The starting design is an antibody Fv modelled against helices and neighbouring loops of a bacterial rhodanese domain protein.

Target: MDHSPGFLKIVNEAQPRVKEITIEQARERLAKNPKAVLIDVREDSEWQKGHAAEAMHLGKGILERDIEKAIPDQNTELIMYCGGGFRSIMSADNAQKMGYKNVYSLAGGYKAMLQGQWPMKT

Starting design: VH: EVQLVQSGAEVKKPGESLKISCKGSGYAFARIYLGWVRQMPGKGLEWMGIIYPAASVIRYSPSFQGQVTISADKSITTAYLQWSSLKASDTAMYYCARPLFVGGLALEYWGQGTLVTVSS VL: DIVMTQTPLSSPVTLGQPASISCRSSQSLLQSNGGYFLSWLQQRPGQPPRLLIYKASTRASGVPDRFSGSGAGTDFTLKISRVEAEDVGVYYCMQVFQLPKTFGGGTKVEIK

Predicted starting complex, target first:
């Protein structure tokens, strides 16, 4: 499905402030830093159909409400993913505005992770 | 320095069980795939399957599904390949291998191999 | 399963001369981001395999520049520009595009 113009506008506005990484770079970061947190920002229904192994689920709609309780240390390295890498750009931008300093958005999201044979759970 | 060190050669009879090992060091063992490759005498390479130890995610080649068990013990950074009942056709060299992060799933690091000989 | 077909089966080469090994996949190995999920391995006599090339054309760390990979779609080539004595062994292509991962049948390079 094509993304709507308004959605793309706000994604494009946020993108220059957000660090994007490939699935290969994300695997390297997670392997080197056991404290890094992989965050699935997709909806509950998407999560239930399958998700990255070791991911924490913090849906985009509740991220800002719940992230400080879930991850109180704002120096924690965060890698956020969604379905295609668009929703997670906005989630990463907001986490940075809240004071998280080491935030990445995974380019291509869950779709790229499947293509790259990321370990998965249901 | 990544190293994969495999258990020593085995001589077995048909019907016996066997568990061979691959100990990984110099990297975050639990958070990287580790795979097994078979090479029958005088033959090419065959991919058997992989494990992601942190979450025990295991994928087998269809040719090996139900024929072997892949497992790992994260506490000693060791992966295993196991047969419940060996056949003479299991005679082969068995390698463990670990993929590159930045090259997709290309197998950059290889163990030295474990020769398994099954004969009556 | 993706079938990988390698030619030739054997490549006797005069020392210092080039060698060329072909690999064909039964389907495209093109990743959605534009790369190719193909690697080349070298197995010297009595040794485990060693990664030479990944993503069709990128040399692995420590691999001499006399080894080069090329190709696209379903057709890939490994070239050795000047064969040295240490290059004797069996060479395998391997697709890592999908599971199960599969290898070509191998090409034996030897000095004649």
């Amino acid at each position: 499905m094509d993304h709507s113009p308004g959605f793309l506008k706000i994604v494009n506005e946020a993108q220059p402030r957000v660090k994007e990484i490939t699935i290969e770079q994300a695997r390297e970061r997670l392997a080197k830093n056991p404290k890094a947190v992989l965050i699935d920002v997709r909806e509950d229904s998407e999560w239930q159909k399958g998700h990255a192994a070791e991911a924490m689920h913090l849906g985009k709609g509740i991220l800002e409400r719940d992230i400080e309780k879930a991850i109180p240390d704002q120096n924690t390295e965060l890698i956020m993913y969604c379905g295609g890498g668009f929703r997670s750009i906005m989630s990463a931008d907001n986490a940075q505005k809240m004071g998280y300093k080491n935030v990445y958005s995974l380019a291509g999201g869950y779709k790229a992770m499947l293509q790259g044979q990321w370990p998965m759970k249901t | 320095e990544v190293q994969l060190v495999q258990s020593g050669a085995e001589v077995k009879k048909p019907g016996e069980s066997l568990k061979i090992s691959c100990k990984g060091s110099g990297y975050a063992f639990a958070r990287i795939y580790l795979g097994w490759v078979r090479q029958m005498p005088g033959k090419g390479l065959e991919w058997m399957g992989i494990i992601y130890p942190a979450a025990s995610v295991i994928r087998y080649s269809p040719s090996f599904q139900g024929q072997v068990t892949i497992s790992a013990d994260k506490s000693i950074t060791t992966a295993y390949l196991q047969w419940s009942s060996l056949k003479a056709s299991d005679t082969a060299m068995y390698y463990c291998a670990r993929p590159l992060f930045v090259g997709g799933l290309a197998l950059e690091y290889w163990g030295q191999g474990t020769l398994v000989t099954v004969s009556s | 399963d993706i079938v990988m077909t390698q030619t030739p089966l054997s490549s006797p080469v005069t020392l210092g001369q080039p060698a060329s090994i072909s690999c064909r996949s039964s389907q495209s190995l093109l990743q959605s981001n534009g790369g190719y999920f193909l690697s080349w391995l070298q197995q010297r006599p009595g040794q485990p395999p060693r990664l030479l090339i990944y993503k069709a054309s990128t040399r692995a760390s420590g691999v001499p520049d006399r080894f080069s990979g090329s190709g696209a779609g379903t057709d890939f080539t490994l070239k050795i520009s000047r064969v040295e004595a240490e290059d004797v062994g069996v060479y395998y292509c391997m697709q890592v595009f999908q599971l199960p991962k599969t290898f070509g049948g191998g090409t034996k390079v030897e000095i004649k």

Numbering is sequential along each chain. Heavy-chain loops supply most contacts, around target Ala31, Glu54 and Pro119, and both chains meet at target Gln117. The structures, and every verdict on whether binding rises, falls or holds, are computed rather than measured. Each variant is built on the baseline, the best design so far.

## Heavy-chain 31 and 57, light-chain 97

Heavy-chain Arg31 forms a salt bridge with target Glu54, hydrogen-bonds to target Leu30's backbone and touches target Pro34. Heavy-chain Val57 rests on target Pro119, and light-chain Phe97's backbone bonds to target Gln117. After changing arginine 31 to histidine, valine 57 to tyrosine and phenylalanine 97 to leucine, how well does the antibody bind?

Far less well, the prediction says, and no reliable pose emerges. Losing the salt bridge is a plausible cause, though the three replacements cannot be separated.

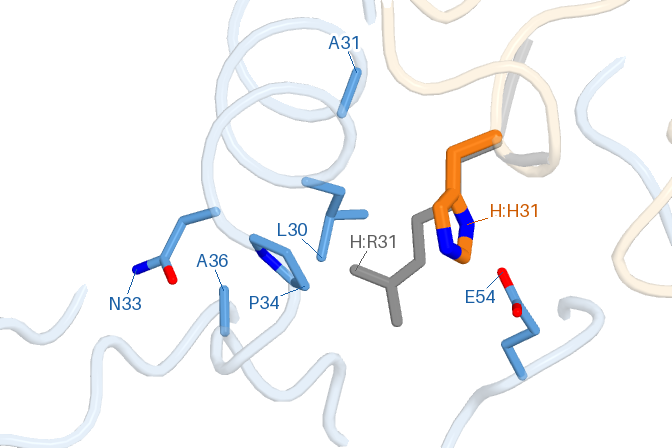
Heavy-chain arginine 31 (gray) to histidine (orange) is laid onto the baseline pose, with target residues including Leu30, Pro34 and Glu54 in blue. In every panel, a dashed line is a polar contact in that particular model; some don't hold up in repeat predictions, and the text doesn't count them.

## Valine at heavy-chain 105

Heavy-chain Leu105, in CDR-H3, lies against target Gln117. What is the expected effect of leucine 105 to valine?

It is expected to diminish binding greatly. The variant cannot be placed confidently; perhaps valine, shorter and branched nearer the backbone, fits poorly.

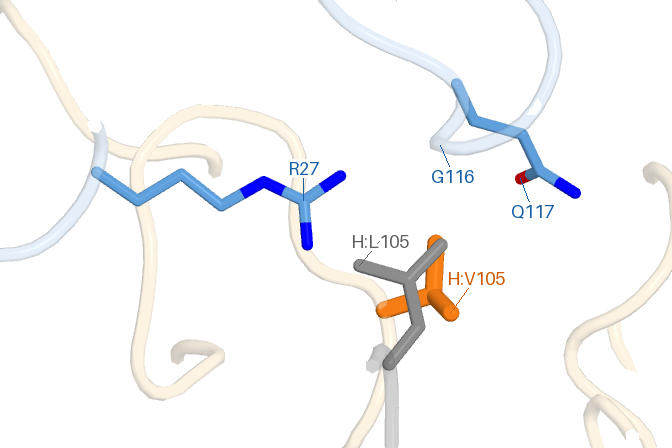
Heavy-chain leucine 105 to valine is shown with target Arg27, Gly116 and Gln117.

## Valine at heavy-chain 33

Heavy-chain Tyr33, in CDR-H1, hydrogen-bonds to target Gln117's backbone and presses against target Pro119. Would tyrosine 33 to valine strengthen the grip?

No, the predicted grip is much weaker, and the pose uncertain. Valine has neither ring nor hydroxyl, so both interactions probably suffer.

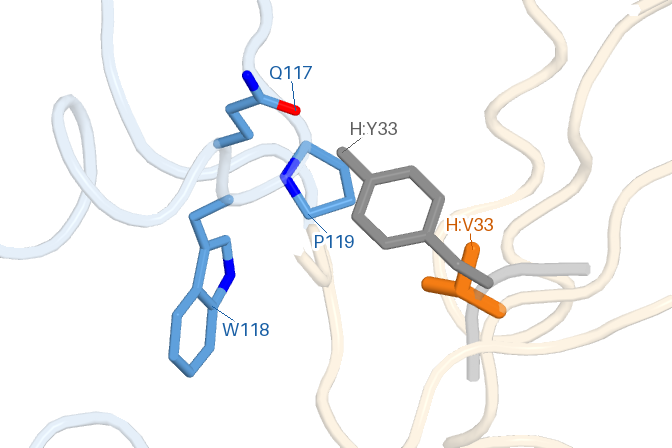
Heavy-chain tyrosine 33 to valine appears beside target Gln117, Trp118 and Pro119.

## Heavy-chain 32, light-chain 37 and 97

Heavy-chain Ile32 contacts target Ala31, light-chain Phe37 grazes target Gln115, and light-chain Phe97's backbone bonds to target Gln117. Are isoleucine 32 to phenylalanine, phenylalanine 37 to tyrosine and phenylalanine 97 to threonine beneficial together?

No, they are predicted to be detrimental. With no dependable pose, the cause stays unresolved.

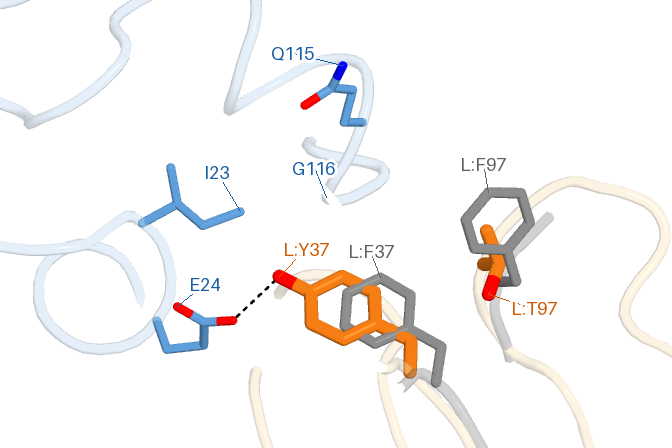
Light-chain phenylalanine 97 to threonine and phenylalanine 37 to tyrosine appear with target Glu24 and Gln115.

## Asparagine at heavy-chain 28

Heavy-chain Ala28, in CDR-H1, touches Ala31 on a target helix. In what direction, if any, does alanine 28 to asparagine move binding?

Upward, by the computation, and this variant becomes the baseline. Asparagine keeps the contact and adds a hydrogen bond to target Ala31's backbone. That apparently outweighs packing lost between heavy-chain Ala54 and target Glu54, and between heavy-chain Phe101 and target Ala31.

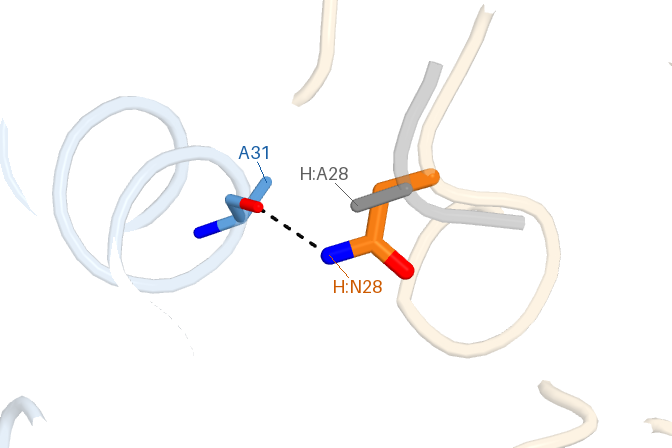
Heavy-chain alanine 28 to asparagine is drawn with target Ala31.

## Tyrosine at light-chain 99

In this baseline, light-chain Leu99 of CDR-L3 only brushes target Gln117. Does leucine 99 to tyrosine raise, lower or preserve binding?

It roughly preserves predicted binding, so leucine stays. The ring settles against target Gln117 and the heavy-chain packing just lost returns, which suggests that extra contact need not bring a gain.

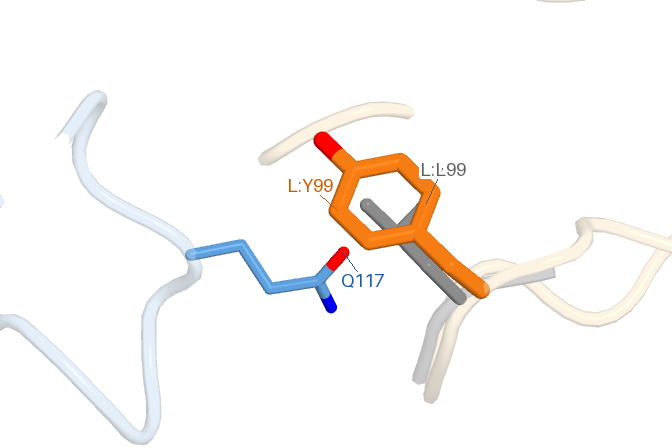
Light-chain leucine 99 to tyrosine is drawn with target Gln117.

## Tyrosine at heavy-chain 105

Heavy-chain Leu105 still lies against target Gln117. After leucine 105 to tyrosine, how well does the antibody bind?

Much less well in the prediction, with no trustworthy pose. The ring may be too bulky; since smaller valine also fares badly, shape seems to matter here.

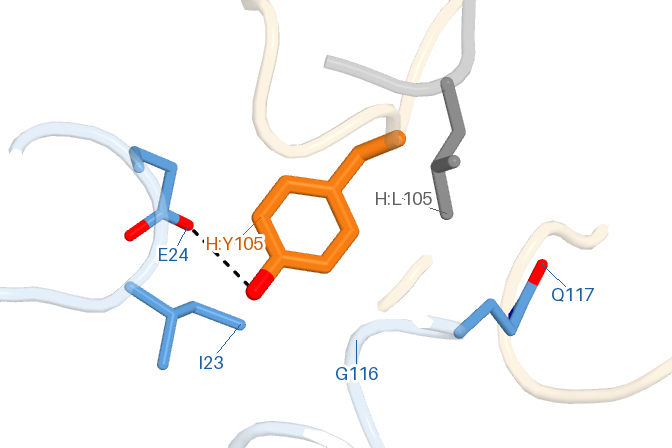
Heavy-chain leucine 105 to tyrosine appears with target Glu24, Gly116 and Gln117.

## Heavy-chain 101, light-chain 37 and 55

Heavy-chain Phe101 now rests on target Glu24, light-chain Phe37 skims target Gln115, and light-chain Lys55 has no steady target partner. What should we expect from phenylalanine 101 to tyrosine, phenylalanine 37 to tyrosine and lysine 55 to tyrosine together?

They are expected to enhance binding, and all three enter the baseline. Heavy-chain Tyr101 lies along target Glu28, Ala31 and Lys32, while both light-chain tyrosines hydrogen-bond to target Glu24. Heavy-chain Val102 also meets that glutamate, and light-chain Gln31 bonds to target Gln115's backbone. Hydroxyl donors suit a carboxylate, which may explain the gain, but no single replacement can claim it.

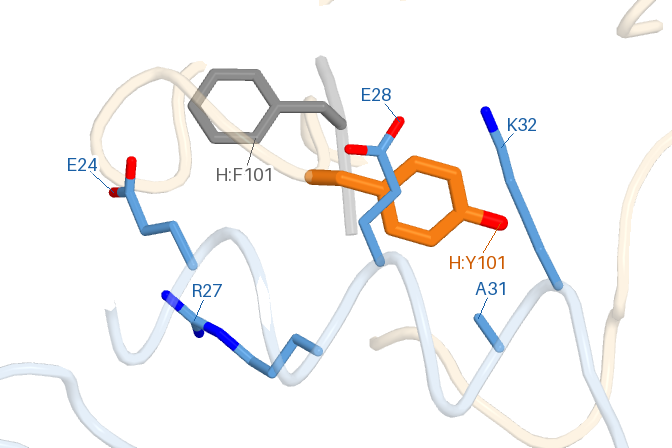
Heavy-chain phenylalanine 101 to tyrosine is shown with target Glu24, Glu28, Ala31 and Lys32.

## Heavy-chain 31, light-chain 96 and 98

Heavy-chain Arg31 pairs with target Glu54, touches target Ala31 and bonds to the target backbone at Leu30 and Pro34. Light-chain Val96's backbone bonds to target Gln117, which light-chain Gln98 scarcely reaches. Would arginine 31 to tyrosine, valine 96 to tyrosine and glutamine 98 to threonine strengthen the grip?

No, the modelled grip weakens sharply, leaving no convincing pose. Both variants lacking this arginine fare badly, hinting that its charge matters, although neither isolates it.

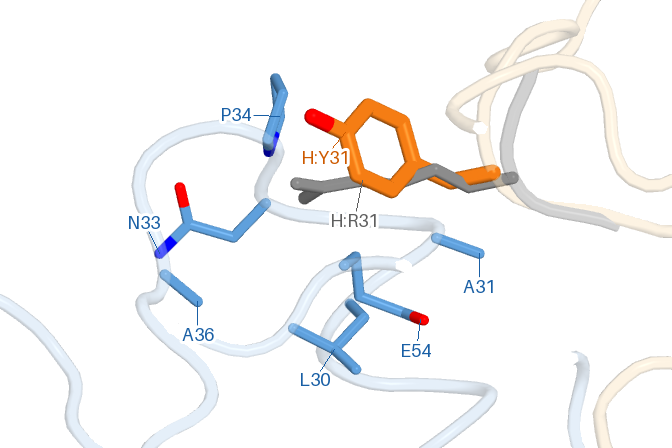
Heavy-chain arginine 31 to tyrosine appears with target Leu30, Pro34 and Glu54.

## Asparagine at heavy-chain 105

Consider again heavy-chain Leu105, against target Gln117. Can leucine 105 to asparagine be regarded as beneficial?

Yes, it is predicted to help, and it joins the baseline. Asparagine only grazes target Glu24, Gly116 and Gln117, so contacts do not explain the gain. Unlike valine or tyrosine, it roughly keeps leucine's shape, and its amide may better suit these polar surroundings.

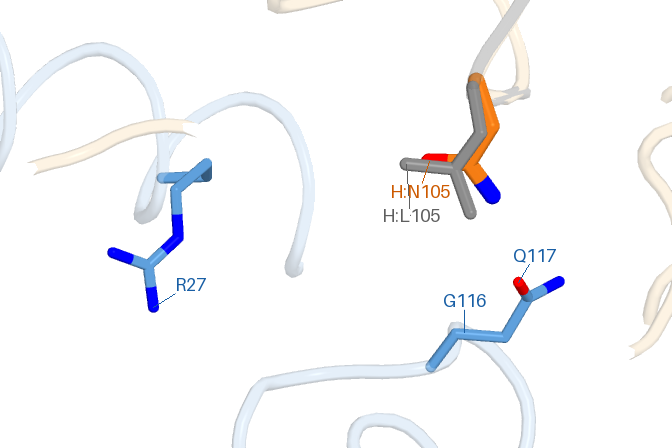
Heavy-chain leucine 105 to asparagine is shown with target Arg27, Gly116 and Gln117.

## Phenylalanine at heavy-chain 33

Heavy-chain Tyr33 still bonds to target Gln117's backbone and leans on target Pro119. Which way does tyrosine 33 to phenylalanine move binding?

Downward, as computed. The ring keeps its proline contact, but the hydrogen bond disappears. Only the hydroxyl is removed, so that bond probably contributes; valine's steeper fall, on an earlier baseline, suggests the ring does too.

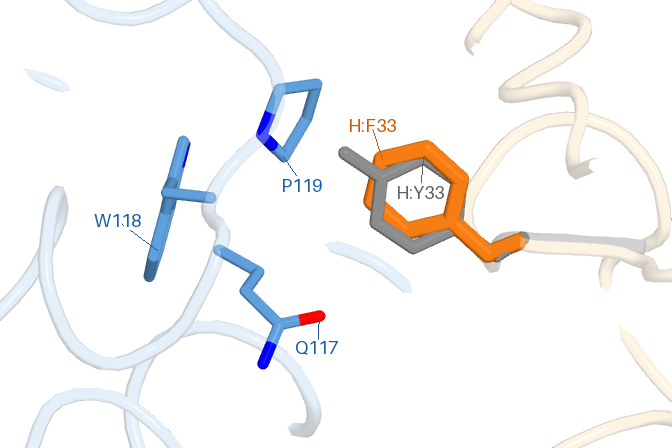
Heavy-chain tyrosine 33 to phenylalanine appears beside target Gln117, Trp118 and Pro119.

## Heavy-chain 28 and 105, light-chain 98

Heavy-chain Asn28 touches target Ala31 and bonds to its backbone, while heavy-chain Asn105 and light-chain Gln98 make glancing contact around target Gln117. Do asparagine 28 to proline, asparagine 105 to leucine and glutamine 98 to proline raise, lower or preserve binding?

They lower predicted binding greatly, and the pose is unresolved. Proline lacks asparagine's hydrogen-bonding side chain and may distort either loop, while leucine reverses an earlier gain. Their individual shares are unknown.

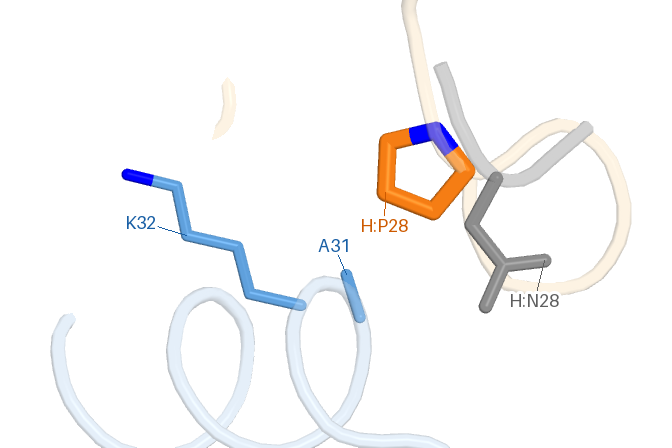
Heavy-chain asparagine 28 to proline is drawn with target Ala31 and Lys32.

## Threonine at light-chain 96

Light-chain Val96, in CDR-L3, hydrogen-bonds through its backbone to target Gln117. After valine 96 to threonine, how well does the antibody bind?

Better, by the prediction, making this the baseline. Threonine hardly contacts target Gln117, while heavy-chain Arg31's backbone gains a bond to target Arg27. The local contacts offer no explanation; a polar residue of similar size may subtly shift how the antibody sits.

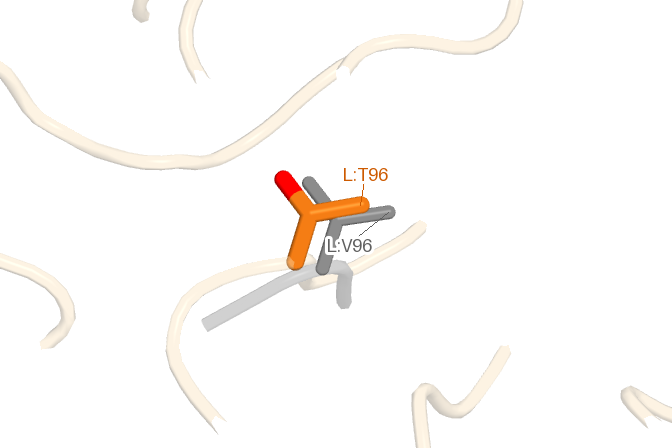
Light-chain valine 96 to threonine is shown with no target residue near enough to draw.

## Threonine at heavy-chain 101

Heavy-chain Tyr101, in CDR-H3, spans target Glu28, Ala31 and Lys32. What is the expected effect of tyrosine 101 to threonine?

Binding is expected to diminish greatly. Threonine touches and hydrogen-bonds to target Glu28 but loses the other neighbours. Heavy-chain Ile32 gains contact with target Ala31, while heavy-chain Val102 leaves target Gln25. The new bond apparently cannot replace a ring's broad coverage of the helix.

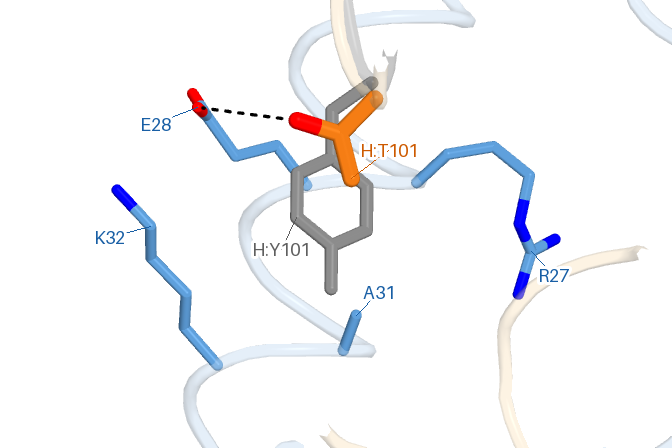
Heavy-chain tyrosine 101 to threonine appears with target Glu28, Ala31 and Lys32.

## Arginine at light-chain 55

Light-chain Tyr55, in CDR-L2, hydrogen-bonds to target Glu24. Would tyrosine 55 to arginine strengthen the grip?

No, the predicted grip is far weaker. Despite its opposite charge, arginine merely brushes the glutamate, and heavy-chain contacts rearrange around target Arg27 and Ala31. The original lysine also lacks a steady contact, so donor placement seems more important than charge.

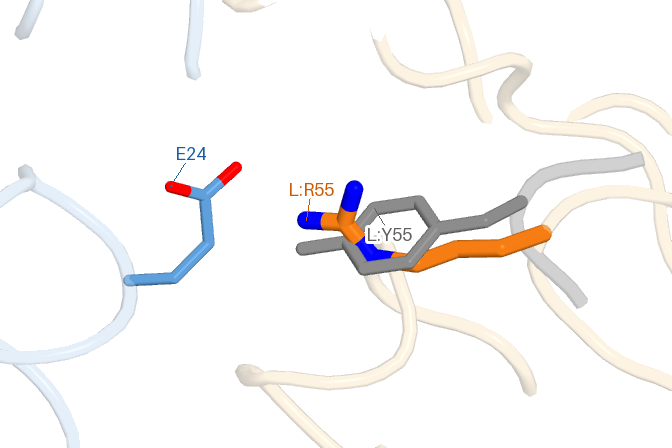
Light-chain tyrosine 55 to arginine is drawn with target Glu24.

## Taking stock

The best design carries heavy-chain Asn28, Tyr101 and Asn105 with light-chain Tyr37, Tyr55 and Thr96. It is predicted to bind far better than the start, with a confidently modelled interface.

Final design: VH: EVQLVQSGAEVKKPGESLKISCKGSGYNFARIYLGWVRQMPGKGLEWMGIIYPAASVIRYSPSFQGQVTISADKSITTAYLQWSSLKASDTAMYYCARPLYVGGNALEYWGQGTLVTVSS VL: DIVMTQTPLSSPVTLGQPASISCRSSQSLLQSNGGYYLSWLQQRPGQPPRLLIYYASTRASGVPDRFSGSGAGTDFTLKISRVEAEDVGVYYCMQTFQLPKTFGGGTKVEIK

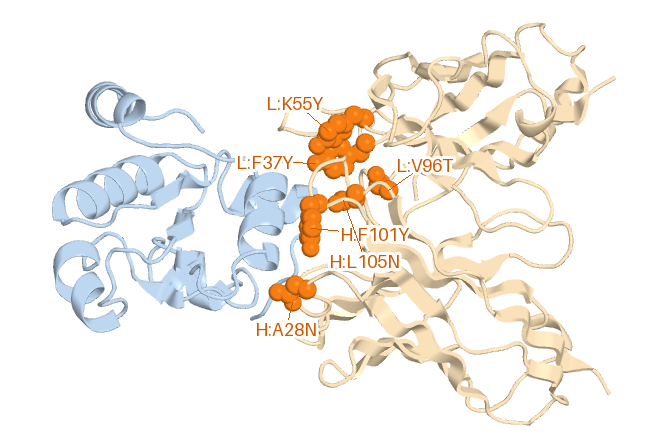
The whole final complex shows the target in pale blue, the antibody in pale orange and the replaced side chains as orange spheres.

So what does this target want? Along its helix, the predictions favor a broad aromatic at heavy-chain 101 and an amide at heavy-chain 28 that reaches the target backbone. They favor, as part of a joint replacement, tyrosines at light-chain 37 and 55 around target Glu24, which also bonds to the backbones of heavy-chain Gly103 and Gly104.

At the target's loops, they favor both ring and hydroxyl at heavy-chain 33, and probably arginine at heavy-chain 31, which shares target Glu54 with the untested heavy-chain Tyr52. Where contact is light, at heavy-chain 105 and light-chain 96, they favor polar residues shaped like the originals.

They argue against trimming the rings at heavy-chain 33 and 101, placing valine or tyrosine at heavy-chain 105, and relying on positive charge at light-chain 55. Less certainly, they also warn against prolines at heavy-chain 28 and light-chain 98.